# Antibody Fv edits against a Staphylococcaceae DNA-binding protein

Target, a DNA-binding protein from Staphylococcaceae: MFYMIIQTVKKLIDSNIDATTIEKNTGVDASSIRRIRREERTVEKLSFEKGIALYNYQKQLEKENE

Starting Fv, with heavy (HC) and light (LC) chains each numbered sequentially: VH: QVQLVQSGAEVKKPGSSVKVSCKASGYTFILRNLEWVRQAPGQGLEWMGIIRPFSGTTDYNQRFKGRVTITADESTSTAYMELSSLRSEDTAVYYCARSAGLARTFLDLWGQGTLVTVSS VL: DIVMTQTPLSLSVTPGQPASISCRSSQSLLLSNGDTLLHWYLQKPGQSPQLLIYEASNRFSGVPDRFSGSGSGTDFTLKISRVEAEDVGVYYCMQSLQLPVTFGQGTKLEIK

Computed backbone of the complex, before any changes:
Amino acid sequence: MFYMIIQTVKKLIDSNIDATTIEKNTGVDASSIRRIRREERTVEKLSFEKGIALYNYQKQLEKENE
Amino acid sequence: QVQLVQSGAEVKKPGSSVKVSCKASGYTFILRNLEWVRQAPGQGLEWMGIIRPFSGTTDYNQRFKGRVTITADESTSTAYMELSSLRSEDTAVYYCARSAGLARTFLDLWGQGTLVTVSS
Amino acid sequence: DIVMTQTPLSLSVTPGQPASISCRSSQSLLLSNGDTLLHWYLQKPGQSPQLLIYEASNRFSGVPDRFSGSGSGTDFTLKISRVEAEDVGVYYCMQSLQLPVTFGQGTKLEIK
């Protein structure tokens, strides 16, 4: 379960969606996204609240594209 | 067929609150964010805040200093904006508008607007 | 907050002539992925705003091809190649890069 959440968030991190667009659509700060993309922080070190917000967003993006 | 339909015009006294509804139809409610924008008579557009129905999270323009509350009810596909401690300068047309998609940030669909008049 | 400045604030145009509206942002609206988060709306008299141009240069569905957008970074232009009577109203630029979302002051287009 926890592994799958991390992998889903990593899909979002690896996407071409800009960090500011992610912030507008999730409320998670763009600086956290940019730091993970620059490998200055890991997905595993996100707060649970932020991790779940990004997970839910990625899942909704997948539903929109179905 | 895709539309946002807002509640009717209201006349309010200073110090009271108003709650404007925005009913969405023709699309899957949780797959698009809703934003609120107001326009005082003869003035430009002013962004008030956003609700993300899939998570229930919000962000507000700090200019309103906690007077605005935006909520959503998925079961009725309806968003609400409540503005408290009304003043005469809150007289405006209030719009709800839909984000174009979860990976987009522009607004592609607007409600018809709700005139709120604040007067003694 | 990102300040959006439109010029002119008012424009009176003879039908069939071109019109040009400028929008300037206080900071770059260009994303690292190449997208530019600048959008143009028209509010016709008595109506809600309607989307004309998204992401600087893309015409929204149903918008006539006499409307075009251009620009990058901080300087943007909306052009109408031949103004028609139905084009009257107030034009707004909007940035969606940062919360709060902000609009230009509006440019009122009138027919002479």

All structures and outcomes below were predicted by a model; none was measured experimentally.

## Round 1: HC Thr57Val

HC Thr57, in CDR-H2, grazed target Thr26. Predicted affinity fell, and the starting design remained the parent. The variant could not be placed reliably, but since valine resembles threonine in shape, the missing hydroxyl may have mattered.

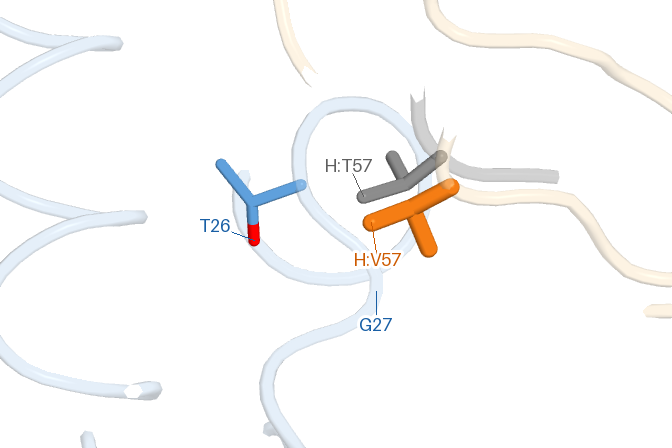
HC Thr57Val (old side chain gray, new orange) with target Thr26 and Gly27 (blue). Here and below, any dashes link polar atoms that lie close in one sampled model; the text counts only contacts that most of the models share.

## Round 2: HC Leu102His/LC Val101Trp

HC Leu102, in CDR-H3, packed against target Tyr57, Gln60, Leu61 and Glu64, with backbone hydrogen bonds to Asn25, Tyr57 and Glu64. LC Val101, in CDR-L3, brushed target Lys24. The pair was predicted to be deleterious. No dependable pose emerged; either ring may have crowded its site.

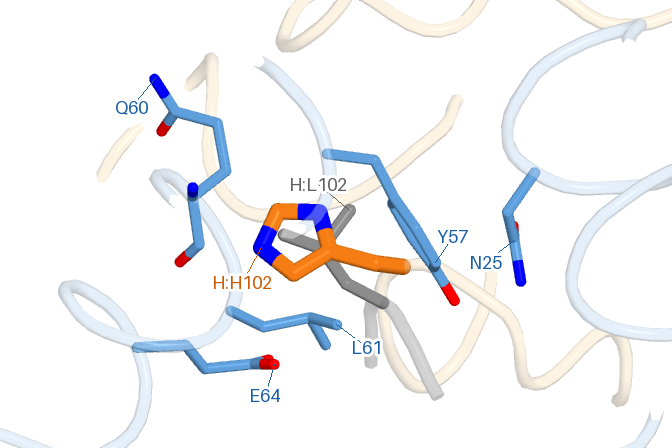
HC Leu102His overlaid on the parent's pose, with target Asn25, Tyr57, Gln60, Leu61 and Glu64.

## Round 3: LC Leu99Gln

LC Leu99, in CDR-L3, rested against target Lys24. The modelled interaction got weaker. The new geometry was uncertain, but polar glutamine probably suited lysine's hydrocarbon stem less well.

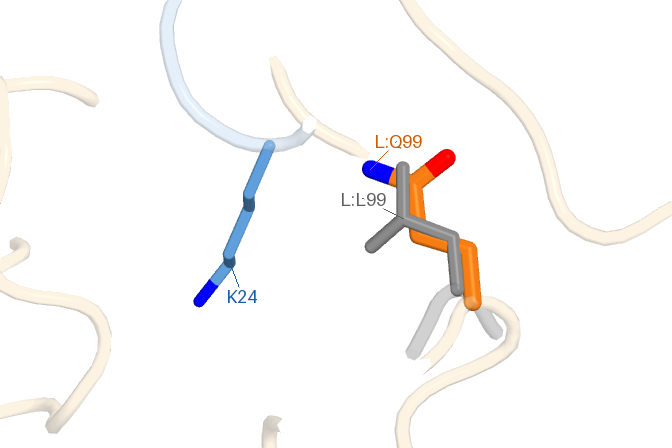
LC Leu99Gln with target Lys24.

## Round 4: HC Leu102Tyr/LC Asn33His

HC Leu102 lay against the target's Tyr57–Glu64 helical stretch, while LC Asn33, in CDR-L1, hydrogen-bonded to the backbone of target Asn16. Predicted affinity decreased. Without a trustworthy pose, neither tyrosine's bulk nor a lost hydrogen bond could be singled out.

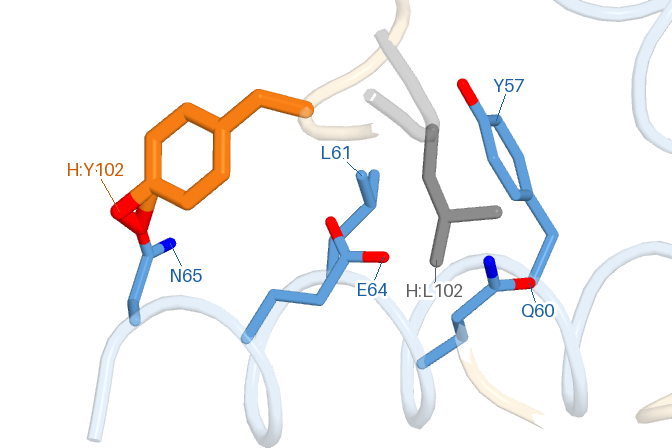
HC Leu102Tyr with target Tyr57, Gln60, Leu61 and Glu64.

## Round 5: HC Leu102Pro/LC Val101Asp

HC Leu102 sat on that same helix, and LC Val101 scarcely reached target Lys24. Predicted affinity rose sharply, and this variant became the parent.

LC Asp101 formed a salt bridge with target Lys24. HC Pro102 kept backbone hydrogen bonds to target Asn25 and Tyr57 and packing against Gln60, Leu61 and Glu64. HC Leu31 gained a backbone bond to target Gln60 and HC Phe54 reached target Lys59, while HC Arg104 and Thr105 lost their respective contacts with target Asn25 and Thr21. Charge pairing, a proline-stiffened loop or both could explain the gain.

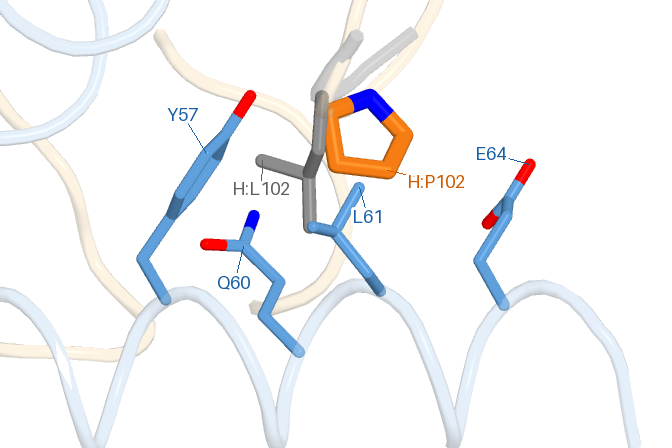
HC Leu102Pro with target Tyr57, Gln60, Leu61 and Glu64.

## Round 6: HC Arg32Gln/HC Pro102Asp

HC Arg32, in CDR-H1, skimmed target Gln60 and Glu64, where HC Pro102 also packed. The edits were predicted to destabilize the complex severely. No pose was reliable, but removing a positive charge and adding a negative one near target Glu64 was plausibly unfavorable.

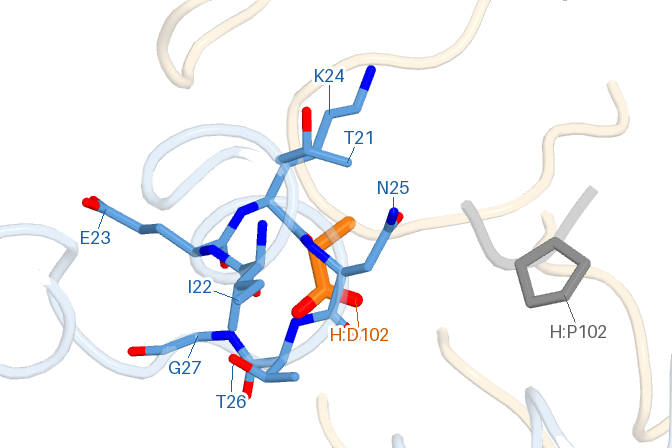
HC Pro102Asp overlaid on the parent's pose, with target Thr21 through Gly27.

## Round 7: HC Arg32Tyr/HC Leu34Ile

HC Arg32 lightly contacted target Gln60 and Glu64; nearby HC Leu34 had no lasting target contact. Predicted affinity fell steeply. Both replacements mirrored the old contacts, and HC Ile50 gained packing against target Lys24, so the contacts did not explain the drop. Lost charge or altered loop support remained possible.

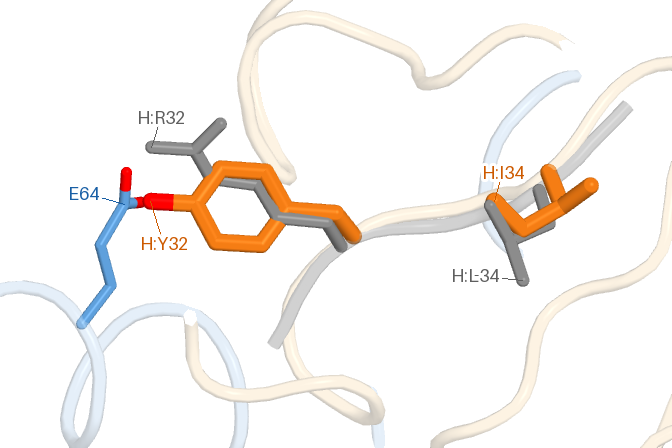
HC Arg32Tyr/HC Leu34Ile with target Glu64.

## Round 8: HC Phe54Tyr

HC Phe54, in CDR-H2, lay across target Asn56, Lys59 and Gln60. The edit was predicted to be neutral and was not kept. Tyrosine preserved that packing, and HC Arg104 regained its backbone bond to target Asn25. The shared ring apparently mattered more than the hydroxyl.

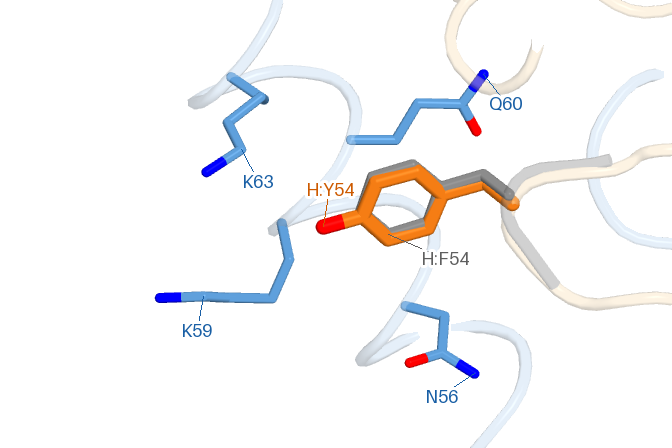
HC Phe54Tyr with target Asn56, Lys59, Gln60 and Lys63.

## Round 9: HC Ser99Ile

HC Ser99, in CDR-H3, made no consistent target contact. Predicted affinity increased, and the edit joined the parent.

Isoleucine only grazed target Lys24 and Asn25. However, HC Ile50 and Thr105 regained packing against target Lys24 and Thr21, respectively, and HC Arg104 its backbone bond to target Asn25, though LC Ser32 lost its bond to target Asp18. The branched side chain may have helped indirectly by bracing the loop.

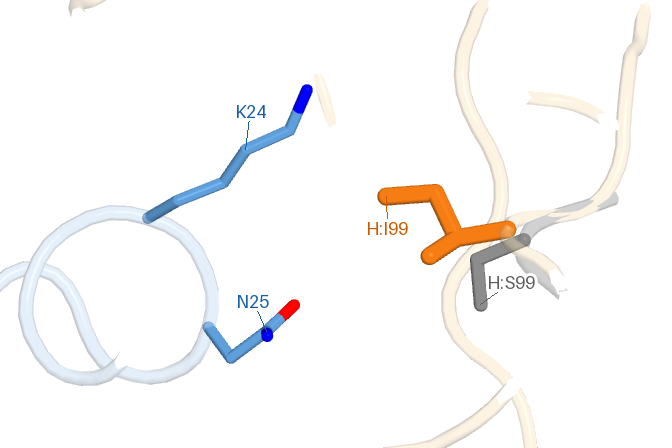
HC Ser99Ile with target Lys24 and Asn25.

## Round 10: HC Asn33Ser

HC Asn33, in CDR-H1, hydrogen-bonded to target Asn25. The modelled interaction weakened. Serine, probably too short to hold that bond, made only glancing contact. HC Ile50 and Phe54 also lost packing against target Lys24 and Lys63, respectively.

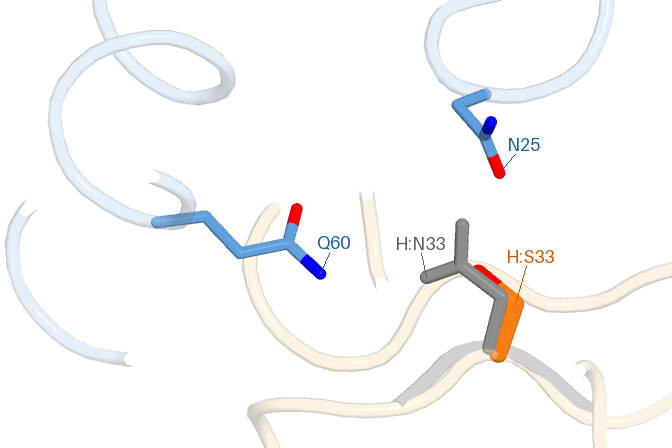
HC Asn33Ser with target Asn25 and Gln60.

## Round 11: HC Asp59Met

HC Asp59, in CDR-H2, just reached target Gly27. Predicted affinity was essentially unchanged, so the parent stayed. Methionine found no regular partner, suggesting a peripheral position.

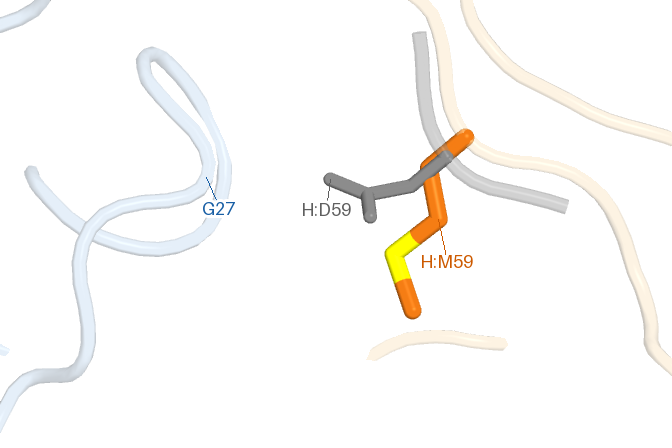
HC Asp59Met with target Gly27.

## Round 12: HC Ile30Val/LC Ser96Tyr

HC Ile30, in CDR-H1, brushed target Gln60, as LC Ser96, in CDR-L3, did target Lys24. Together the edits were predicted to be strongly deleterious.

Valine kept its light contact. Tyrosine packed against target Lys24 and made a backbone hydrogen bond to it, but that lysine lost its salt bridge with HC Glu35 and packing with HC Ile50. The HC Arg104 bond to target Asn25 also disappeared. The ring may have displaced more valuable partners.

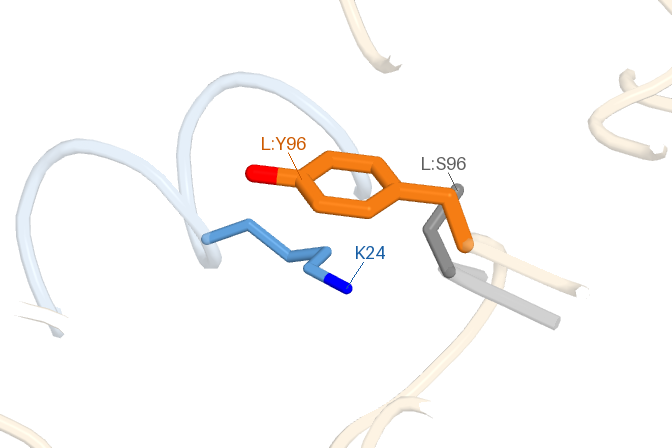
LC Ser96Tyr with target Lys24.

## Round 13: HC Gly101Ser/HC Arg104Thr

In CDR-H3, HC Gly101 had no persistent target contact, and HC Arg104 made a backbone bond to target Asn25. Predicted affinity decreased. Serine stayed clear, threonine kept the bond, and LC Ser32 regained its bond to target Asp18, leaving the decline unexplained by contacts.

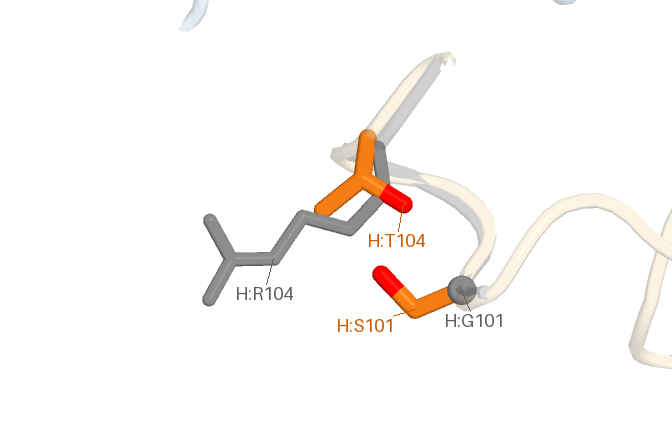
HC Gly101Ser/HC Arg104Thr, with no target residue near enough to draw.

## Round 14: HC Arg52Trp/LC Leu31Asn

HC Arg52, in CDR-H2, hydrogen-bonded to the target's Lys24 backbone and packed against its Asn25 and Thr26. LC Leu31, in CDR-L1, leaned on target Asp18. The modelled interaction got much weaker.

Tryptophan bonded to the backbone of target Glu23 and Lys24 and packed against Lys24, Thr26 and Gly27; asparagine still met Asp18. However, HC Arg32 lost a salt bridge with target Glu64, and HC Asn33 traded its target Asn25 bond for bonds to the target backbone. The bulky ring may have shifted the interface, though neither edit was tested alone.

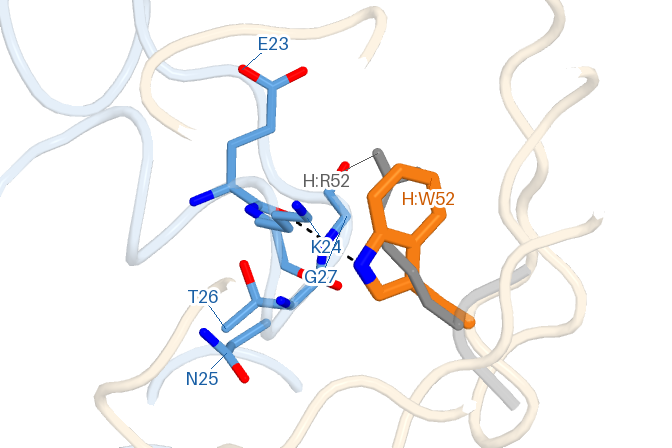
HC Arg52Trp, with the parent overlaid on the new pose, and target Glu23 through Gly27.

## Round 15: HC Asn33His/HC Ser55Leu

HC Asn33 bonded to target Asn25, and HC Ser55, in CDR-H2, sat against target Asn56. The pair was predicted to be neutral and was not carried forward. Histidine hydrogen-bonded to target Asn25 and Gln60, and leucine covered target Thr26, Asn56 and Tyr57, while HC Ile50 lost its packing against target Lys24. Gains and costs may have cancelled.

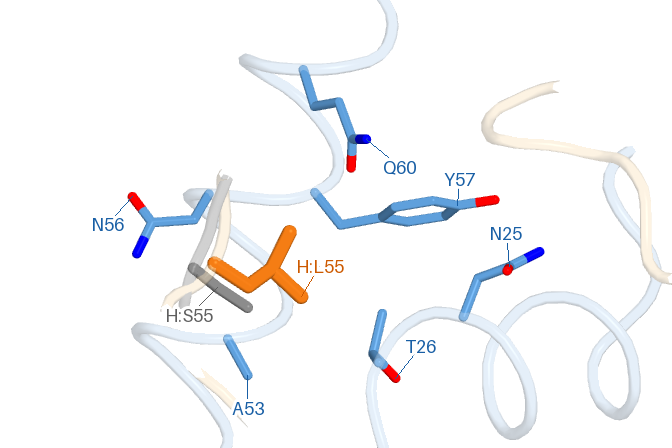
HC Ser55Leu with target Thr26, Ala53, Asn56 and Tyr57.

## Round 16: HC Ser55Val

HC Ser55 packed against target Asn56. This edit was predicted to stabilize the complex and was kept.

Valine nestled against target Thr26, Ala53 and Tyr57, with a backbone hydrogen bond to Asn56. HC Thr57 gained a bond to the target's Thr26 backbone and LC Ser32 to target Asp18, although HC Ile50 lost its target Lys24 packing. A compact hydrophobic group probably suited this patch between helices.

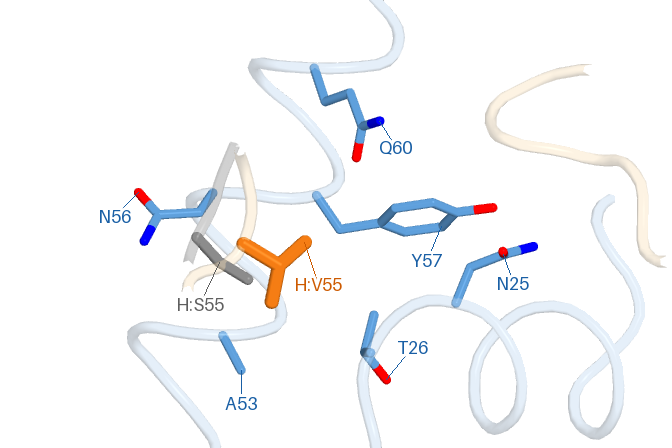
HC Ser55Val with target Thr26, Ala53, Asn56 and Tyr57.

## HC Ser55Val/HC Ser99Ile/HC Leu102Pro/LC Val101Asp

The best design, with predicted affinity far above that of the start, was: VH: QVQLVQSGAEVKKPGSSVKVSCKASGYTFILRNLEWVRQAPGQGLEWMGIIRPFVGTTDYNQRFKGRVTITADESTSTAYMELSSLRSEDTAVYYCARIAGPARTFLDLWGQGTLVTVSS VL: DIVMTQTPLSLSVTPGQPASISCRSSQSLLLSNGDTLLHWYLQKPGQSPQLLIYEASNRFSGVPDRFSGSGSGTDFTLKISRVEAEDVGVYYCMQSLQLPDTFGQGTKLEIK

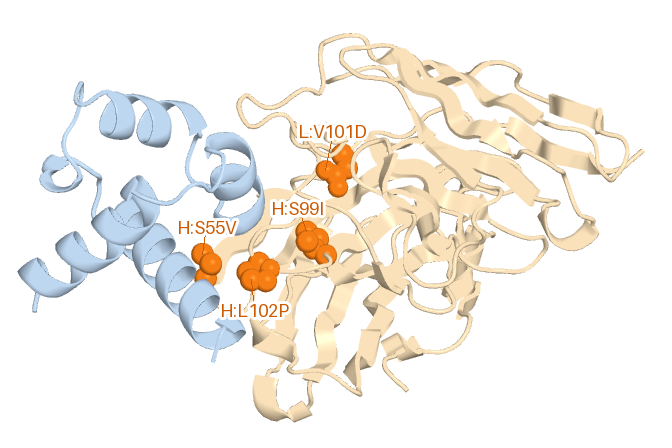
The final complex, with the target pale blue, the binder pale orange and side chains differing from the start as orange spheres.

The predictions favored surrounding target Lys24 with acids at HC 35 and LC 101 and leucine at LC 99. They also favored a side chain at HC 33 long enough to hydrogen-bond to target Asn25. Along the target's Ala53–Glu64 stretch, the preferred design offered valine at HC 55, an aromatic ring at HC 54, proline at HC 102 and arginine at HC 32, with HC Ile99 possibly supporting the loop.

Valine at HC 57, glutamine at LC 99 and serine at HC 33 each lowered predicted affinity. Paired edits suggested, less certainly, avoiding aromatic rings at HC 52, HC 102, LC 96 and LC 101, an acid at HC 102, and loss of HC Arg32. Added contacts were not favored when established salt bridges were lost alongside them.